Target, dynein light chain roadblock from Rhabditida: MADVEETIKRIQAQKGVVGVIVMDSLGRAIRSTLDEEATNQHSTLLQQLCDKTRGVIRELDASNDLTFVRIRTKKNEIMIVPDRDYLLAVFENLAS

Starting antibody Fv, numbered sequentially along each chain: VH: EVTLKESGPALVKPTQTLTLTCTFSGFSLSSFLLIVGWIRQPPGKALEWLANINSSDGKRYNPSLKNRLTISKDTSKNQVVLTMTNMDPVDTATYYCARLFMGALDVWGQGTMVTVSS VL: DIQMTQSPSSLSASVGDRVTITCLASEDIMGMLAWYQQKPGKAPKLLIYAAHWFDSGVPSRFSGSGSGTDYTLTISSLQPEDFATYYCQQTLTPPYTFGGGTKVEIK

None of these binders has been made or tested, so every structure and binding effect is a prediction.

## Trial 1: heavy-chain G103

For the heavy-chain G103->M variant, we'd expect binding about on par with the starting design's. Neither glycine nor methionine at this CDR-H3 position keeps a contact with the target, so the added side chain seems to find nothing useful. The starting design remains the incumbent.

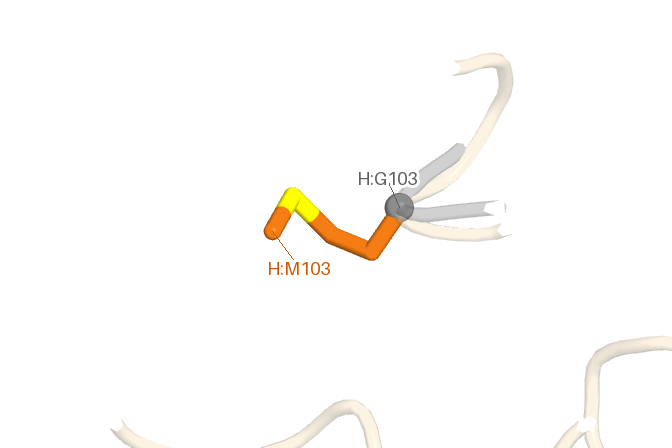
Heavy-chain G103->M, with the old side chain gray and the new one orange; target residues, blue in other close-ups, are too distant to appear. Only one of the repeated predictions is pictured each time, with dashes for its possible hydrogen bonds; the text counts only contacts that most of the models share.

## Trial 2: heavy-chain S55

The heavy-chain S55->Q change leaves predicted affinity essentially unaltered. In CDR-H2, serine lies against target R84 and hydrogen-bonds to it. Glutamine keeps the packing without the bond, suggesting that this bond contributes little. The incumbent keeps serine.

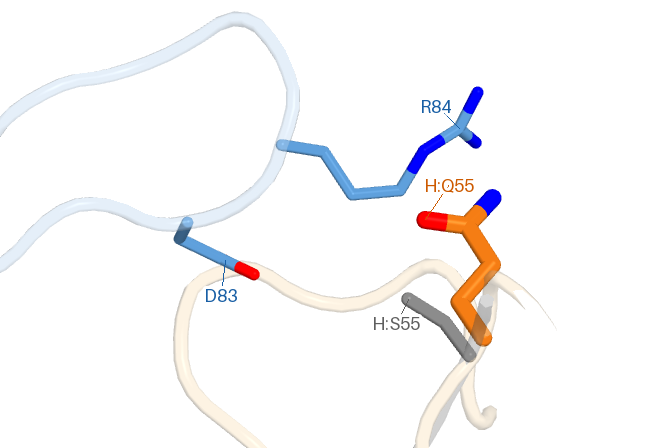
Heavy-chain S55->Q beside target D83 and R84.

## Trial 3: heavy-chain M102

Carrying heavy-chain M102->L, the binder is predicted to bind better than the incumbent. The CDR-H3 methionine rests on V81 and L88 in the target's strands. Leucine touches only V81, which heavy-chain L33 now also reaches. The branched, less flexible side chain may let the loops settle more snugly on this hydrophobic patch. The change is carried forward.

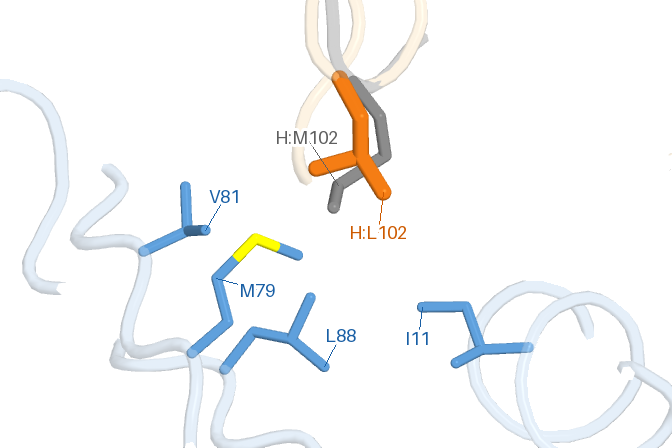
Heavy-chain M102->L with target I11, M79, V81 and L88.

## Trial 4: light-chain W53

Swap in light-chain W53->K and predicted binding ends up far weaker. The CDR-L2 tryptophan nestles among target I11, Q14, V17, M79, V90 and E92, and hydrogen-bonds to E92. The lysine variant cannot be placed reliably on the target. A slender, charged side chain probably cannot replace a broad ring in this largely nonpolar site. Tryptophan stays.

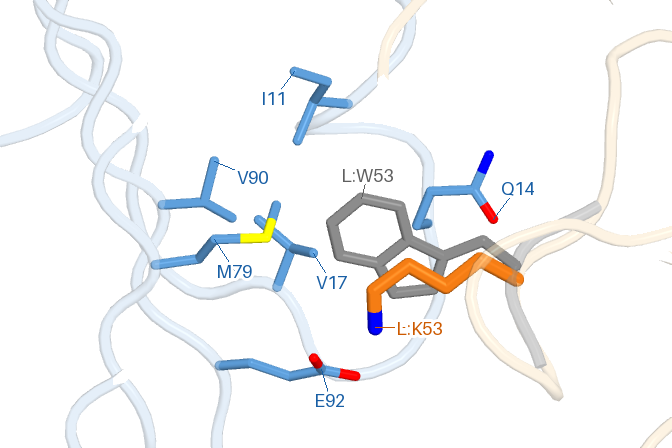
Light-chain W53->K, laid onto the incumbent's pose, with target I11, Q14, V17, M79, V90 and E92.

## Trial 5: heavy-chain R60 and light-chain D55

With heavy-chain R60->D and light-chain D55->E, modelled binding appears enhanced. The CDR-H2 arginine only grazes target T67, and the aspartate replacing it has no lasting contact. In CDR-L2, glutamate preserves the salt bridge to target R10. Its longer reach might help, as might the more negative net charge, but neither change is tried alone. Both enter the incumbent.

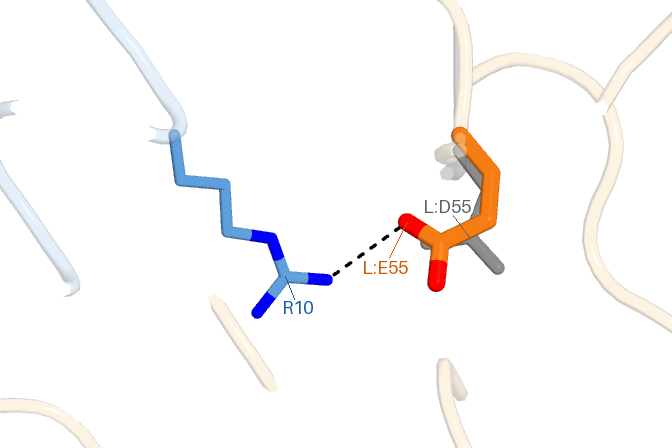
Light-chain D55->E beside target R10.

## Trial 6: heavy-chain R99

For the heavy-chain R99->D variant, we'd expect binding far weaker than the incumbent's. This CDR-H3 arginine sits near target R10, so reversing its charge looks attractive, yet aspartate forms no stable contact.

Elsewhere, heavy-chain S30 and S31 lose their backbone hydrogen bonds to target R84, and heavy-chain F32 leaves target D83. Heavy-chain S31 gains a hydrogen bond to target D3, and heavy-chain L102 meets target I11. These scattered shifts suggest that the arginine helps position the loops, and it is retained.

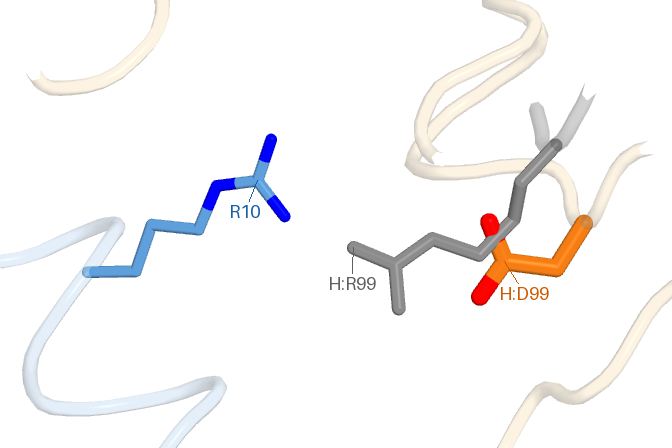
Heavy-chain R99->D with target R10.

## Trial 7: heavy-chain F32

The heavy-chain F32->M change sharply decreases predicted affinity. The CDR-H1 phenylalanine fits against target V4, T7, V22, D83, Y86 and L88, with a backbone hydrogen bond to D3. Methionine retains only V4, V22 and Y86, probably filling the pocket less completely. New contacts from heavy-chain S56 to target R84 and heavy-chain L102 to target I11 do not compensate, and the change is dropped.

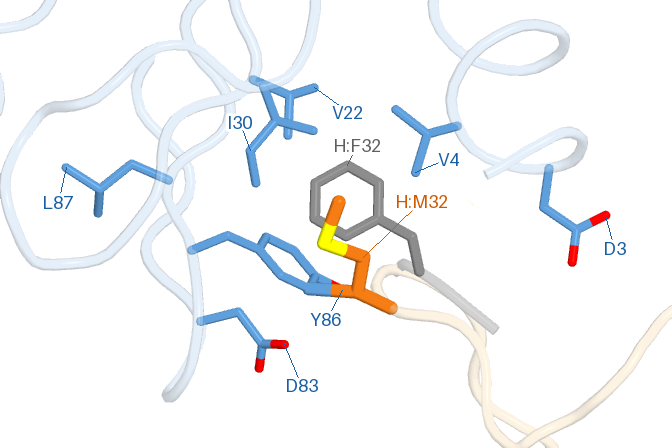
Heavy-chain F32->M among target D3, V4, V22, I30, D83, Y86 and L87.

## Trial 8: heavy-chain F101

Carrying heavy-chain F101->D, the binder is expected to bind far worse than the incumbent. The CDR-H3 phenylalanine lies along target helix residues T7, R10 and I11. Aspartate could in principle pair with R10, but no dependable binding arrangement emerges. Losing the ring's nonpolar surface is the likely cost. The incumbent stands.

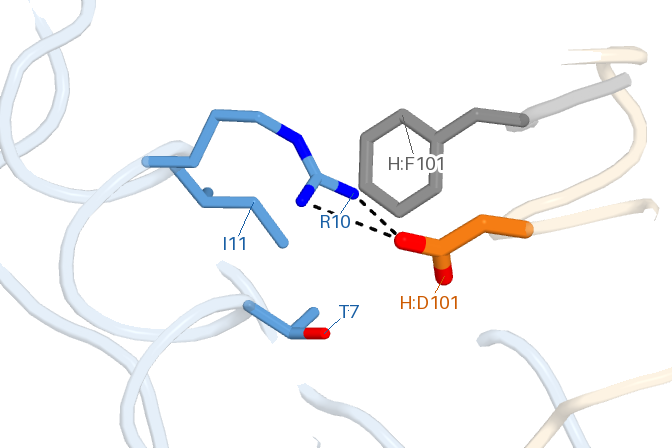
Heavy-chain F101->D with target T7, R10 and I11.

## Trial 9: light-chain F54

Swap in light-chain F54->L and the design ends up a stronger predicted binder. Either residue at this CDR-L2 position makes a backbone hydrogen bond to target Q14, so the contacts do not explain the gain. Leucine joins the incumbent.

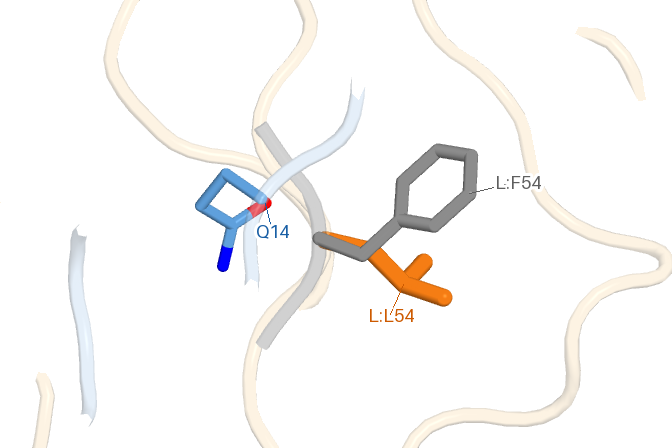
Light-chain F54->L beside target Q14.

## Trial 10: heavy-chain F32

In the presence of heavy-chain F32->L, computed binding appears greatly diminished. Leucine preserves the backbone hydrogen bond to target D3 and the packing against V4, V22 and Y86. Like methionine, it loses target T7, D83 and L88. Hydrophobicity alone seems insufficient without the ring's size and shape, and phenylalanine stays.

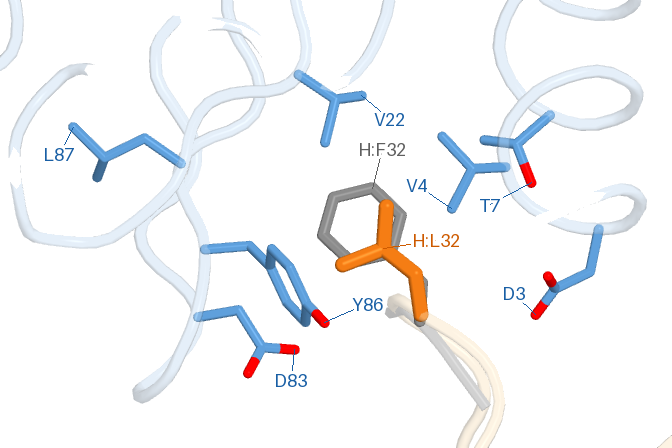
Heavy-chain F32->L among target D3, V4, T7, V22, D83, Y86 and L87.

## Trial 11: heavy-chain S31

For the heavy-chain S31->A variant, we'd expect binding roughly level with the incumbent's. Alanine keeps this CDR-H1 position's backbone hydrogen bond to target R84 and adds packing against target D3. The serine hydroxyl seems dispensable, but the change is not adopted.

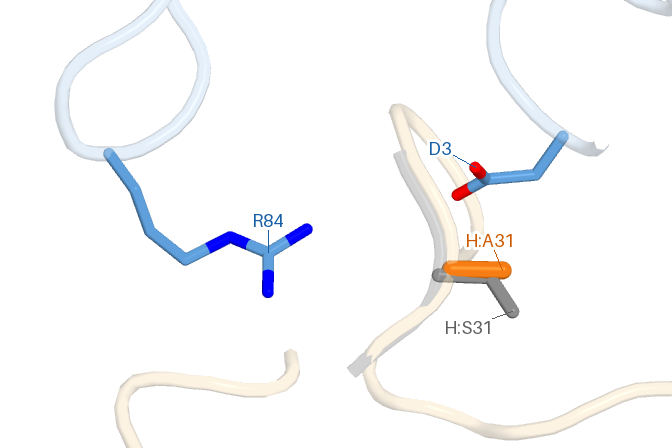
Heavy-chain S31->A with target D3 and R84.

## Trial 12: light-chain P94

The light-chain P94->L change decreases predicted affinity. Neither residue consistently touches the target, so contacts offer no explanation. Proline restricts the backbone and may help CDR-L3 hold its shape. It stays in the incumbent.

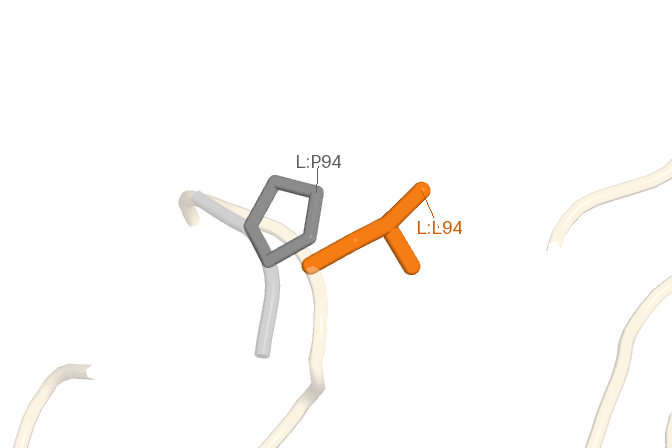
Light-chain P94->L, with no target residue near enough to draw.

## Trial 13: heavy-chain L100

Carrying heavy-chain L100->F, the binder is predicted to bind worse than the incumbent. This CDR-H3 position has no sustained target contact before or after. The cost may be indirect, with the bulkier ring disturbing the loop that presents heavy-chain F101 and L102. Leucine is retained.

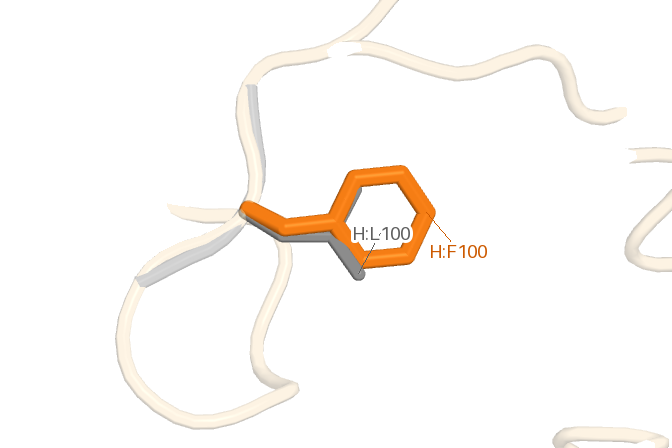
Heavy-chain L100->F, with the target too distant to appear.

## Trial 14: heavy-chain S56

Swap in heavy-chain S56->D and modelled binding ends up much like the incumbent's. The CDR-H2 serine only brushes target R84, whereas aspartate rests against it. No salt bridge forms despite the opposite charges, which may be why nothing is gained. Serine stays.

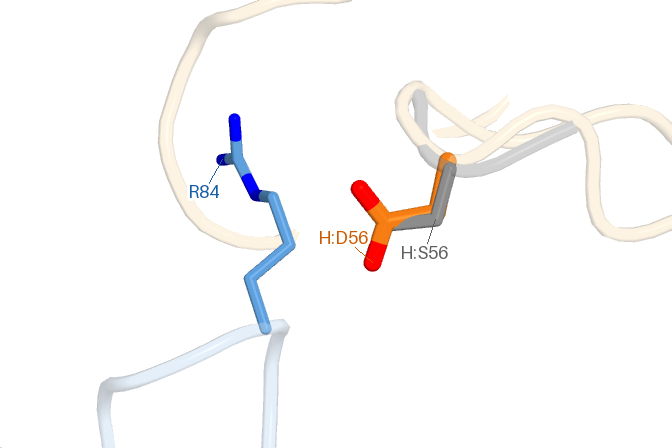
Heavy-chain S56->D beside target R84.

## Trial 15: heavy-chain F101

With heavy-chain F101->D, now alongside light-chain L54, predicted binding again appears greatly diminished. The ring that covers target T7, R10 and I11 is gone, and the variant's position on the target is uncertain. The repeat supports a need for nonpolar bulk here, and the incumbent is unchanged.

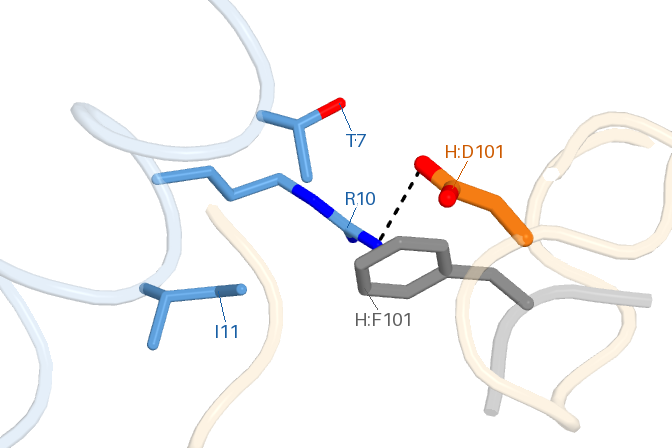
Heavy-chain F101->D near target T7, R10 and I11.

## Trial 16: heavy-chain L33 and light-chain H52

For the variant with heavy-chain L33->K and light-chain H52->R, we'd expect binding far weaker than the incumbent's. The CDR-H1 leucine contacts target D83 and L88, with a backbone hydrogen bond to D83. Lysine still touches D83 but gives up that bond and L88, hydrogen-bonding instead to the backbone of target V81 and P82. Heavy-chain S30 and S31 also lose their backbone bonds to target R84, and heavy-chain F32 loses target D83.

In CDR-L2, histidine touches and hydrogen-bonds to target E92. Arginine forms salt bridges with target E77 and E92 but approaches the positive R70. Displacement of CDR-H1, charge repulsion or both could be responsible. Neither change is kept.

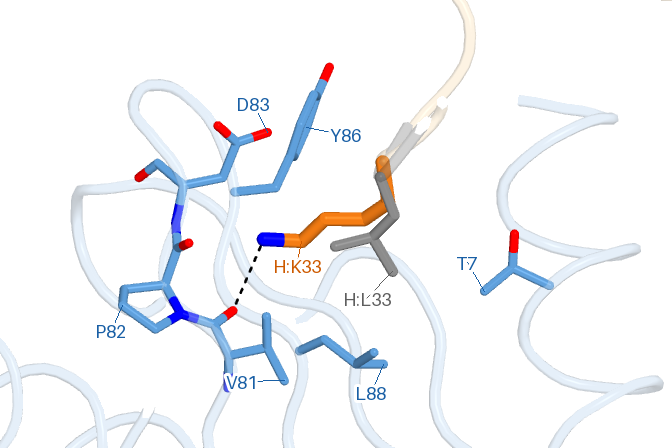
Heavy-chain L33->K among target T7, V81, P82, D83, Y86 and L88.

## Trial 17: heavy-chain L100 and G103

Together, heavy-chain L100->F and G103->M decrease predicted affinity. Position 100 still makes no stable target contact, while methionine just skims target F68. Heavy-chain L102 shifts from target V81 to I11. The earlier single changes point to L100->F as the likelier cause, although G103->M alone was tried on the starting design. Both are dropped.

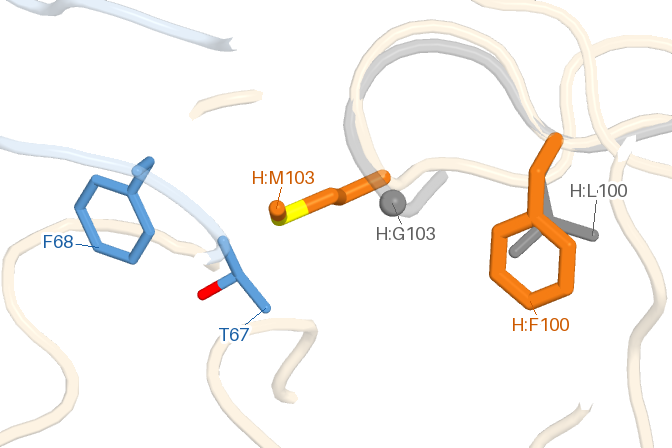
Heavy-chain L100->F and G103->M with target T67 and F68.

## What the predictions favor

The best design carries heavy-chain R60->D and M102->L with light-chain F54->L and D55->E. It is predicted to bind far better than the start, with a confidently modelled interface.

Final sequence: VH: EVTLKESGPALVKPTQTLTLTCTFSGFSLSSFLLIVGWIRQPPGKALEWLANINSSDGKDYNPSLKNRLTISKDTSKNQVVLTMTNMDPVDTATYYCARLFLGALDVWGQGTMVTVSS VL: DIQMTQSPSSLSASVGDRVTITCLASEDIMGMLAWYQQKPGKAPKLLIYAAHWLESGVPSRFSGSGSGTDYTLTISSLQPEDFATYYCQQTLTPPYTFGGGTKVEIK

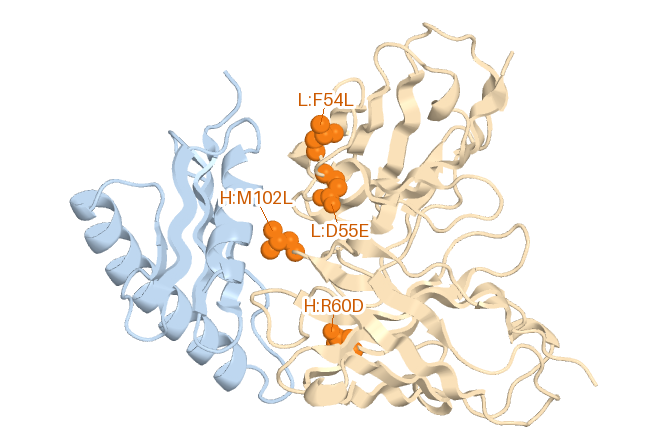
The final complex, with the target pale blue, the binder pale orange and side chains that differ from the start as orange spheres.

The predictions favor large aromatic anchors on the target's nonpolar surfaces: heavy-chain F32 against target V4, V22, Y86 and L88, heavy-chain F101 along the helix, and light-chain W53 among target I11, V17, M79 and V90. Aliphatic replacements for the first and charged replacements for the others are heavily penalized.

Around these anchors, leucine is favored at heavy-chain 102, against target V81, and at light-chain 54, for reasons the contacts leave open. Acidic light-chain E55 and heavy-chain D106 pair with target R10, although the predicted gain with E55 is inseparable from heavy-chain D60. The best design also retains heavy-chain L33, the CDR-H1 backbone bonds to target D3, D83 and R84, and light-chain H52 against target E92.

The modelled results argue against introducing positive charges at heavy-chain 33 and light-chain 52 together, reversing the charge of heavy-chain R99, enlarging heavy-chain L100 or replacing light-chain P94. Those last three suggest that a residue can support binding without a favorable target contact of its own.